The target is a blue (type 1) copper domain-containing protein from Nitrososphaerota, possibly a single domain of it. Its binding site consists mostly of loops.

Target sequence: MKQTIKENTVDIVGIESPFFSPNIINVLPRQTITFDNIDGNQHTITSVKAGTIEPDGKFDSKLLAPGKKFEITLNEKGTYEYFCAVHPPMRGKIIIS

The starting binder was a 126-residue nanobody (VHH): EVQLVESGGGLVQAGDSLRLSCTASGRTSSIHILAWFRQAPGKEREFVSVIVLRIRSTDYADSVRGRFSISADSAKNTVYLQMNSLKPEDTAVYYCAVIVNFFGLNLEDEKNYDHWGQGTQVTVSS

Structure prediction before any mutation:
Amino acid sequence: MKQTIKENTVDIVGIESPFFSPNIINVLPRQTITFDNIDGNQHTITSVKAGTIEPDGKFDSKLLAPGKKFEITLNEKGTYEYFCAVHPPMRGKIIIS
Amino acid sequence: EVQLVESGGGLVQAGDSLRLSCTASGRTSSIHILAWFRQAPGKEREFVSVIVLRIRSTDYADSVRGRFSISADSAKNTVYLQMNSLKPEDTAVYYCAVIVNFFGLNLEDEKNYDHWGQGTQVTVSS
């Protein structure tokens, strides 16, 4: 696995697969996760109930402009699904383990 | 099919407030993004504000940030634009527009908006 200075970083790539890179990230509890919008379009990182596009309120970047970053920490172990509310097919997962 | 009707425009003095409404009808459940654009005489239409309805996330053009506020009343299928501290340079026809598809979205680019209202005139005198 290639190590970079951007550990625990998800790049928001765009409206074509894979949408997010990586689209599944495994992170330890309370470690900072950075979402970096490297696309030319606005996006959101919005947590949802598993298997749905229904926001669950755990995190939400709101509209995130090109070149902007969004940072979160998650304390409880588990799987957190998220999507882009502007482009609902863009989905990703965070595993806290 | 979606139909949009703007209302609330008028003539006001600089420093006044005005509230625009955009009421949607038809297949309103397909609307997930609504924006306001404006066009001053002799100028191209420009982005003003946007709301992502599902999460109520908003954004604004720099020229109106801090003065204008966009909000939604889903029970009335209506989105509002509250315009405070109006300036003569805010004089324009204001349009609401919606996105019902999910492709190629730059929310500030008018080309991505599928349905448009007829516009409402706002005139701010000095």

Numbering runs sequentially along each chain, not by an antibody scheme. All structures here, and all gains, losses and ties, were computed rather than measured.

At the start, I33 in the binder's CDR1 lay against target V86. In CDR2, V52, R54, I55 and S57 covered target T44, I53, P55, K62, L63, F83 and A85. In CDR3, F102, L105 and L107 met target Q42, L63, V86, H87 and P88.

## Design 1: I33V/T58V/L105I/E108N

First came I33V/T58V/L105I/E108N, which was predicted to hurt binding. Binder I33 had rested on target V86 and binder L105 on target H87, while T58 and E108 had only grazed the target. The variant could not be placed reliably, and no single mutation could be blamed. The starting design remained the running best.

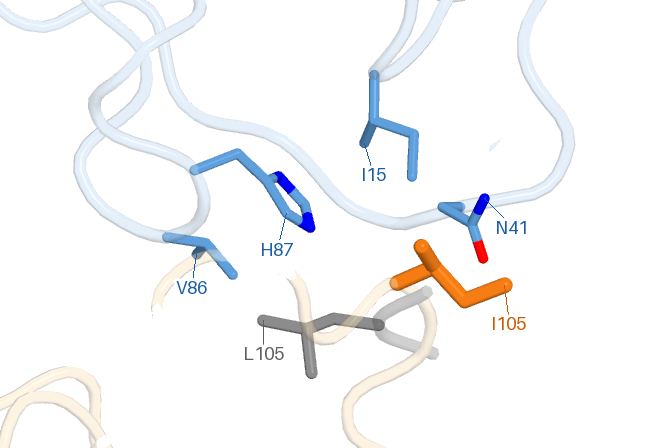
Binder L105I, with the old side chain gray, the new one orange, and target I15, N41, V86 and H87 blue. In every panel, a dashed line is a polar contact in that particular model; some don't hold up in repeat predictions, and the text doesn't count them.

## Design 2: I55S

In the I55S variant, predicted recognition of the target was poorer. The isoleucine had sat against target T44 and A85, and serine gave no dependable binding mode. A small polar side chain probably could not cover their methyl groups.

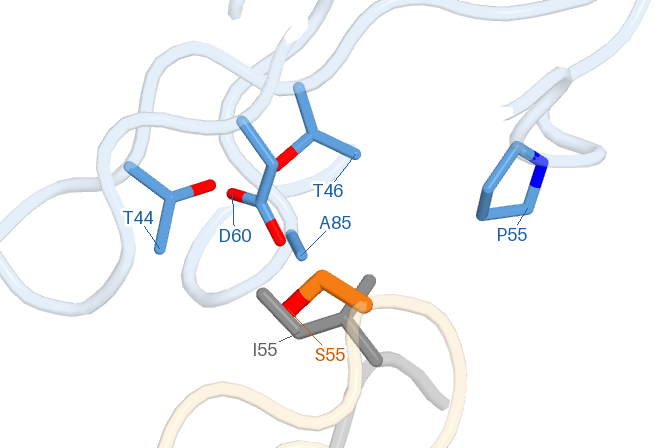
Binder I55S with target T44, T46, P55, D60 and A85.

## Design 3: L105E

L105E had essentially no effect on modelled binding. The leucine had leaned on target H87, whereas glutamate only brushed N41 and H87. The backbone of binder G104 gained a hydrogen bond to target H87, perhaps offsetting the lost packing. The mutation was not kept.

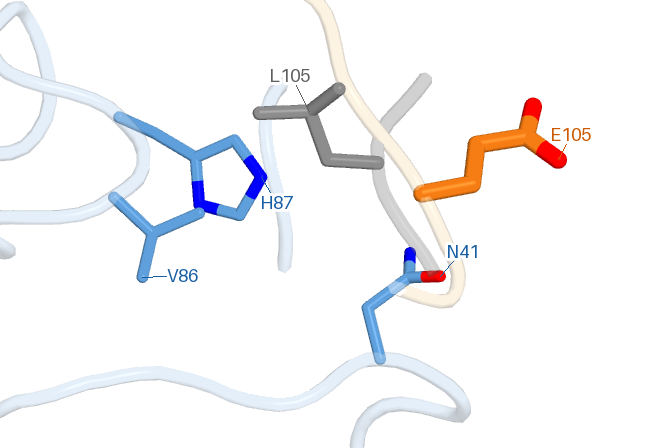
Binder L105E with target N41, V86 and H87.

## Design 4: S57R

S57R rendered the binder less sticky toward the target in the prediction. Serine had fitted against target K62 and hydrogen-bonded to the L63 backbone. No convincing complex emerged with arginine, which may have been too bulky and would have brought a positive charge near target K62.

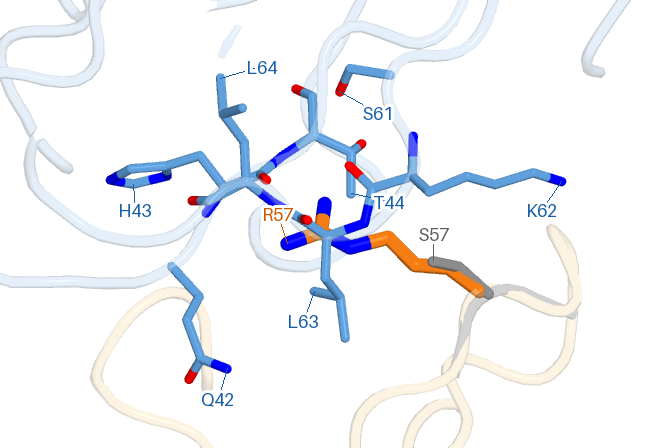
Binder S57R, laid onto the earlier design's pose, with target residues including K62 and L63.

## Design 5: R54W/I55L

The predicted effect of R54W/I55L on binding was detrimental. Binder R54 had lain across target I53, P55 and F83, and binder I55 against target T44 and A85. Both replacements were hydrophobic but differently shaped. With the variant's placement uncertain, their effects could not be separated.

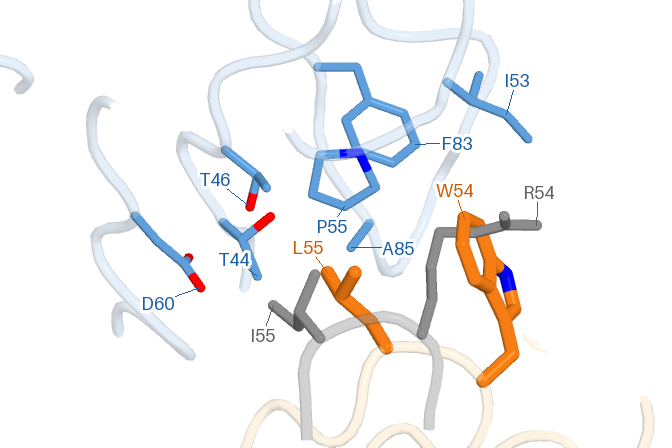
Binder R54W/I55L with target residues including T44, I53, P55, F83 and A85.

## Design 6: L107S

Next was L107S, which hurt computed binding. Leucine had contacted target Q42, L63 and V86, with a backbone hydrogen bond to Q42. The serine variant found no reliable position, suggesting that target L63 and V86 needed a larger nonpolar partner.

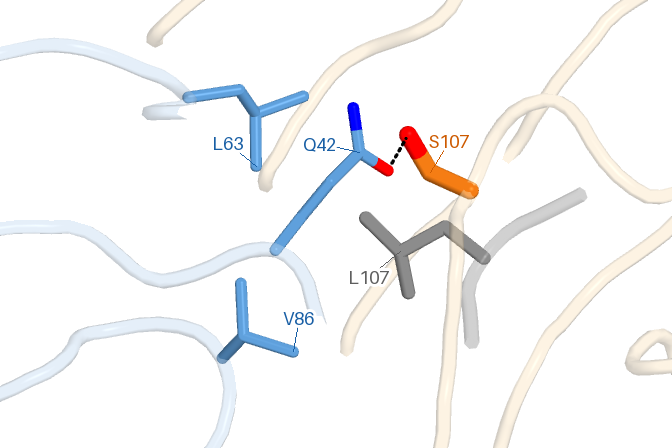
Binder L107S with target Q42, L63 and V86.

## Design 7: V52R/L105I

In the V52R/L105I variant, modelled recognition was poorer. Binder V52 had nestled against target L63 and A85, and binder L105 against target H87. The new contacts could not be established. A long, charged arginine plausibly fitted badly in valine's nonpolar spot, though L105I, also present in design 1, may have contributed.

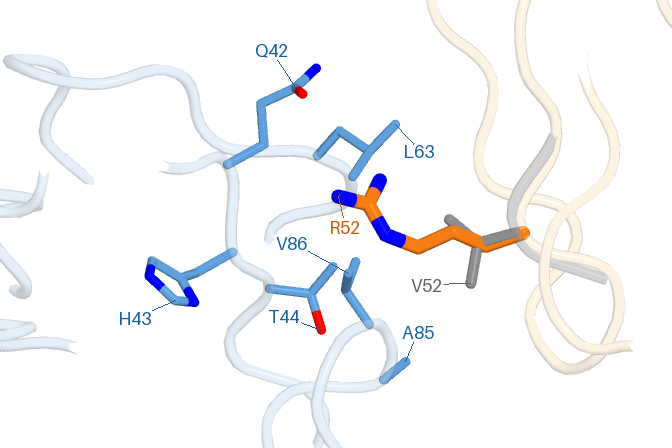
Binder V52R, laid onto the earlier design's pose, with target residues including L63, A85 and V86.

## Design 8: I55L

I55L alone was unfavorable for predicted binding. Isoleucine's fit against target T44 and A85 gave way to an uncertain complex. Since both serine and the equally sized leucine fared worse, this position seemed to need isoleucine's beta-branched shape as well as its hydrophobicity. I55L might therefore have sufficed to explain design 5.

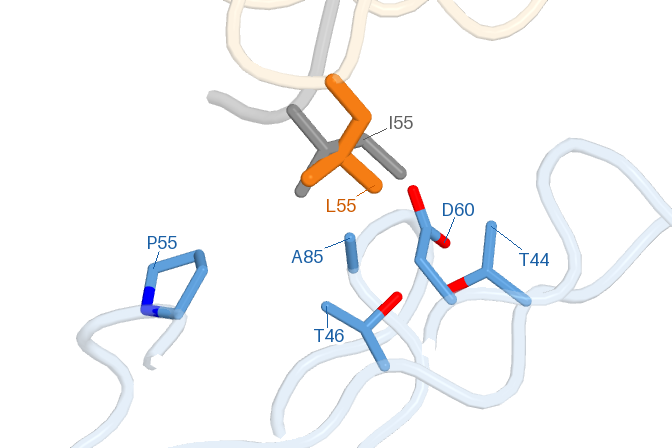
Binder I55L with target T44, T46, P55, D60 and A85.

## Design 9: S57A/N106K

S57A/N106K was predicted to make the binder stickier, and it became the running best. Binder A57 gave up serine's hydrogen bond to the target L63 backbone and settled against K62 and L63. Position 106 stayed peripheral, its light contact shifting from target N41 and Q42 to G40 and N41.

Elsewhere, binder H32 gained hydrogen bonds to the backbone of target A85 and V86 and contact with P88, while binder L107 lost its packing against target Q42. The binder may have reseated slightly, but this design alone could not show which mutation was responsible.

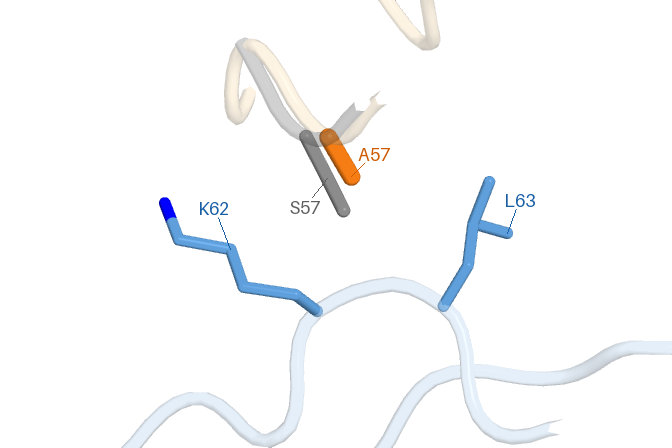
Binder S57A with target K62 and L63.

## Design 10: H32R/R54L/F103R

The computed effect of H32R/R54L/F103R was favorable, and all three were carried forward. Binder R32 kept histidine's hydrogen bonds to the backbone of target A85 and V86 and its contact with P88. Binder L54 lay on target P55 and F83, a nonpolar surface suited to leucine, where arginine had most recently met I53 and P55.

Binder R103 held no lasting contact, although phenylalanine had covered target H87, P88 and P89. Binder I55 also reached target D60, and binder K106 hydrogen-bonded to target N41. The gain could be credited only to the set.

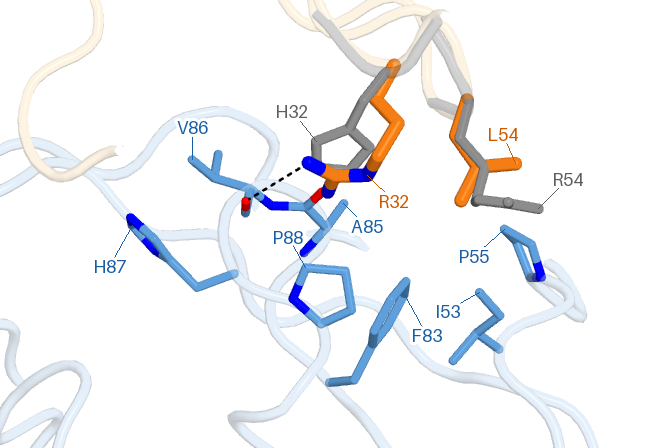
Binder H32R/R54L with target residues including P55, F83, A85, V86 and P88.

## Design 11: G104P/L105Q/L107H

G104P/L105Q/L107H followed, and it hurt predicted binding severely. Binder G104 had made a backbone hydrogen bond to target H87, L105 had by now settled on target I15 and N41, and L107 had covered target L63 and V86. No trustworthy complex remained. Proline restricts the backbone and removes its amide hydrogen, and the other mutations replaced leucines with polar residues, so any of them could have done harm.

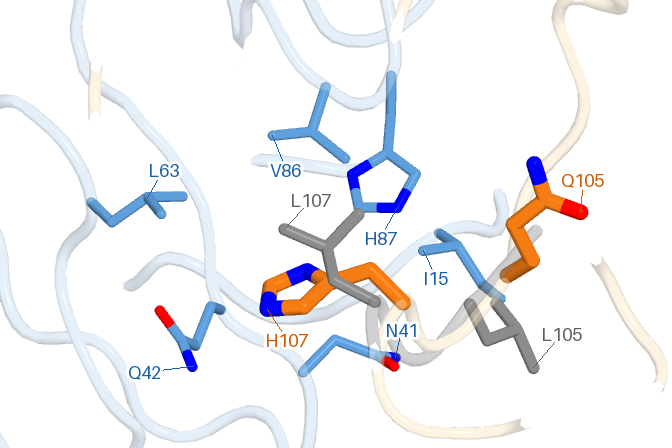
Binder L105Q/L107H with target I15, N41, Q42, L63, V86 and H87.

## Design 12: R32H/F102L

In the R32H/F102L variant, recognition was predicted to be poorer. Binder H32 lost arginine's hold on target A85, V86 and P88, although L102 met target P88 more fully than phenylalanine had. Binder L105 also left target I15, and binder K106 lost its hydrogen bonds to target G40 and N41. Histidine had bonded to the target backbone in design 9, so it may simply have done so less dependably than arginine, but F102L could not be excluded as a cause.

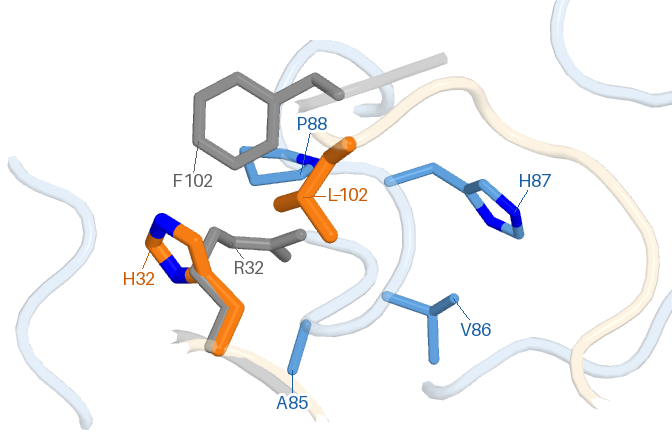
Binder R32H/F102L with target A85, V86, H87 and P88.

## Design 13: A57S

The reversion A57S was unfavorable for modelled binding. Serine kept the contacts with target K62 and L63 and restored the hydrogen bond to the L63 backbone, while binder K106 lost its bond to target N41. This isolated a preference for alanine, perhaps because burying the hydroxyl cost more than its hydrogen bond returned.

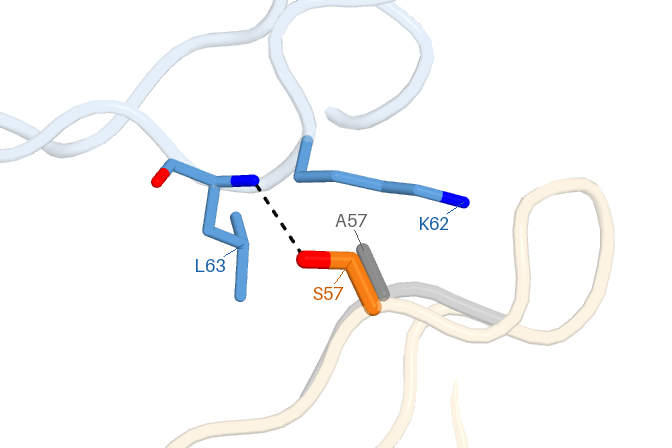
Binder A57S with target K62 and L63.

## Design 14: R32K/V52G/L54Q/G104T

R32K/V52G/L54Q/G104T rendered the binder far less sticky in the prediction. It disturbed all three CDRs and left no credible binding mode. V52G and L54Q removed nonpolar cover from target L63, A85, P55 and F83. R32K and G104T altered residues that had hydrogen-bonded to target A85, V86 and H87. Their individual shares of the loss were unknown.

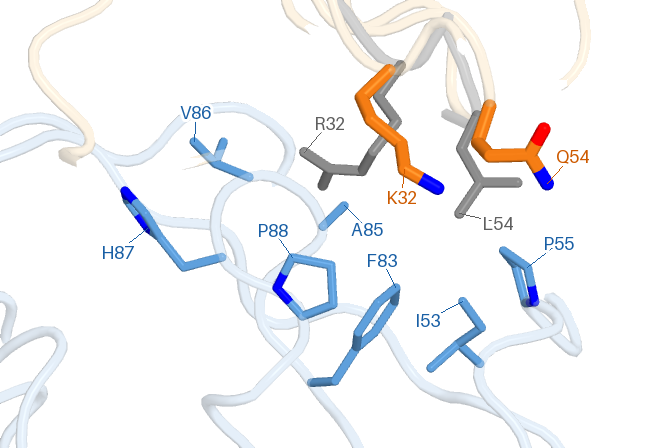
Binder R32K/L54Q, laid onto the earlier design's pose, with target residues including P55, F83, A85 and V86.

## Design 15: L105V

The effect of L105V on predicted binding was neutral, and the running best kept its leucine. Valine preserved the contacts with target I15 and N41 and added a backbone hydrogen bond to H87. Together with the earlier glutamate, this suggested a fairly tolerant position.

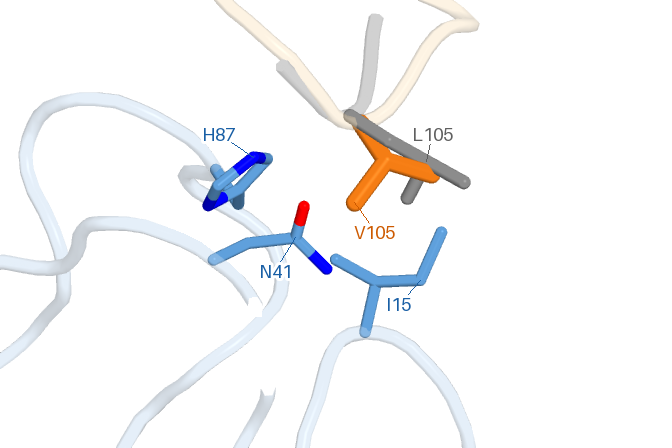
Binder L105V with target I15, N41 and H87.

## Design 16: F102E

Then came F102E, which helped computed binding and joined the running best. Phenylalanine had only skimmed target P88, whereas glutamate lay along P88 and P89, possibly because its flexible chain fitted the proline rings better. However, binder I55 lost contact with target D60, and binder K106 lost its hydrogen bonds to target G40 and N41, so the contacts explained the gain only in part.

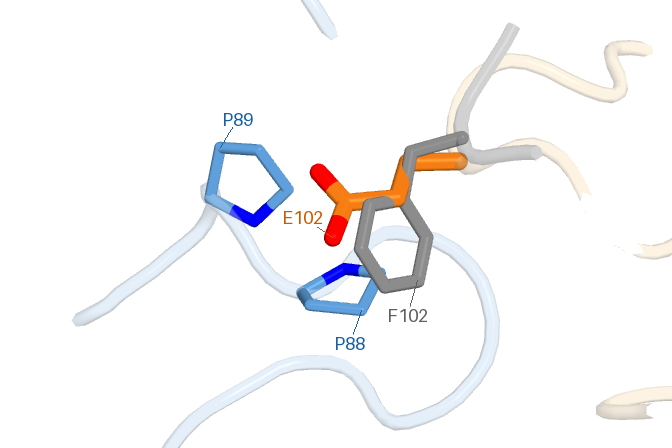
Binder F102E with target P88 and P89.

## Design 17: N101Q/G104Y/L105V/N112D

In the N101Q/G104Y/L105V/N112D variant, predicted recognition was better, and it became the running best. Binder G104 had offered only a backbone hydrogen bond to target H87. Tyrosine spread over target G14, I15, N41 and H87 and hydrogen-bonded to D39 and N41. Binder position 105 exchanged its contact with target I15 for backbone hydrogen bonds to N41 and H87.

Positions 101 and 112 had no persistent target contact before or after, and L105V alone had been neutral. The tyrosine was thus the likeliest contributor, although it was never tested separately.

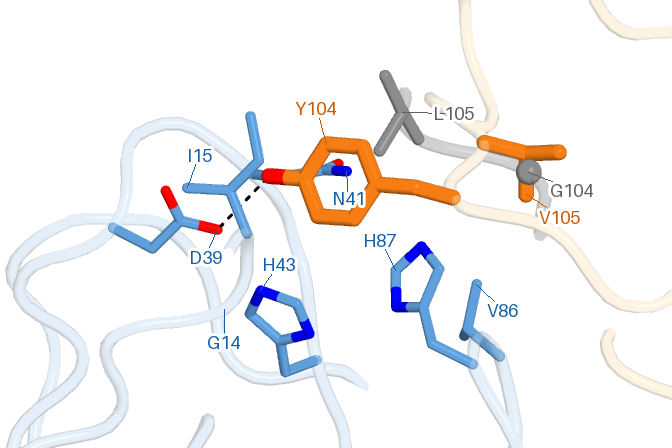
Binder G104Y/L105V, with the old binder laid onto the new pose, beside target residues including G14, I15, D39, N41 and H87.

## Design 18: I33L/I55Q/K106S

I33L/I55Q/K106S was strongly unfavorable for predicted binding and was not kept. Binder L33 still met target V86, S106 hydrogen-bonded to target N41 where lysine had rested against it, and L107 regained target Q42. Binder Q55 retained a backbone hydrogen bond to target K62 but traded isoleucine's fit against T44 and A85 for a hydrogen bond to T46. Given the other results at position 55, that trade was the leading suspect, though it was not isolated.

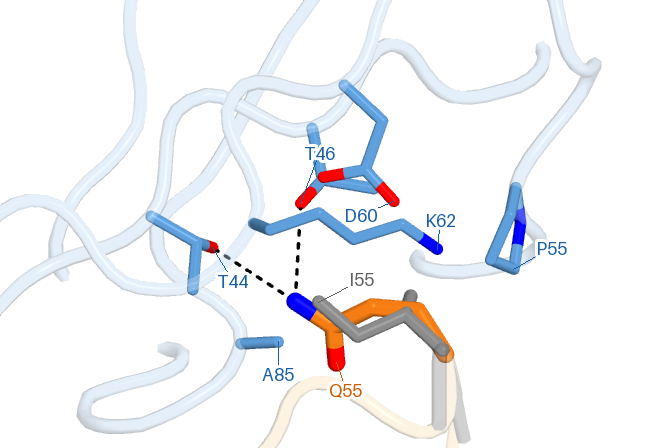
Binder I55Q with target T44, T46, P55, D60, K62 and A85.

## The overall best and what the target wants

Design 17 was the overall best, with a confidently modelled interface and far better predicted binding than the start. It carried H32R/R54L/S57A/N101Q/F102E/F103R/G104Y/L105V/N106K/N112D.

Final sequence: EVQLVESGGGLVQAGDSLRLSCTASGRTSSIRILAWFRQAPGKEREFVSVIVLLIRATDYADSVRGRFSISADSAKNTVYLQMNSLKPEDTAVYYCAVIVQERYVKLEDEKDYDHWGQGTQVTVSS

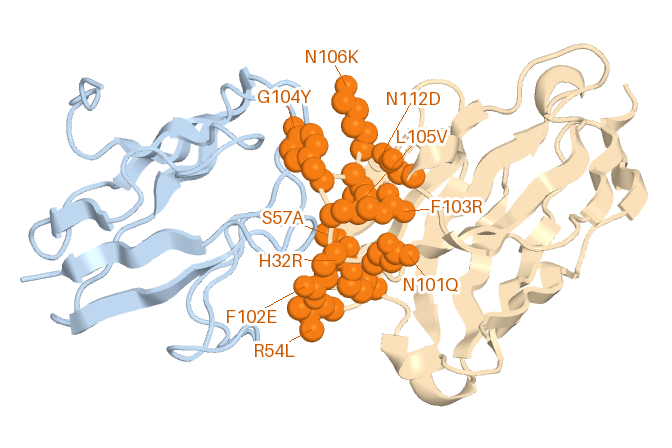
The final complex, with the target pale blue, the binder pale orange and the side chains that differ from the start as orange spheres.

The predictions favored a closely fitted nonpolar center: binder I55 on target T44 and A85, L107 on target L63 and V86, and a small A57 beside target K62 and L63. Single mutations supported each of these. Binder I33, V52 and L54 extended the nonpolar cover over target V86, L63, A85, P55 and F83, though they were only changed in combinations.

Around that center, the predictions favored glutamate at binder position 102 beside target P88. The best design also had R32 bonding to the backbone of target A85 and V86, and Y104 offering a ring and a hydroxyl to the patch around target I15, D39 and N41. Position 105 accepted leucine, valine or glutamate.

The predictions argued against serine or even leucine at binder position 55, serine or arginine at 57, and serine at 107. Less directly, they disfavored arginine or glycine at 52, glutamine at 55 and histidine at 107. On this target, an added hydrogen bond was no dependable substitute for a well-shaped nonpolar contact.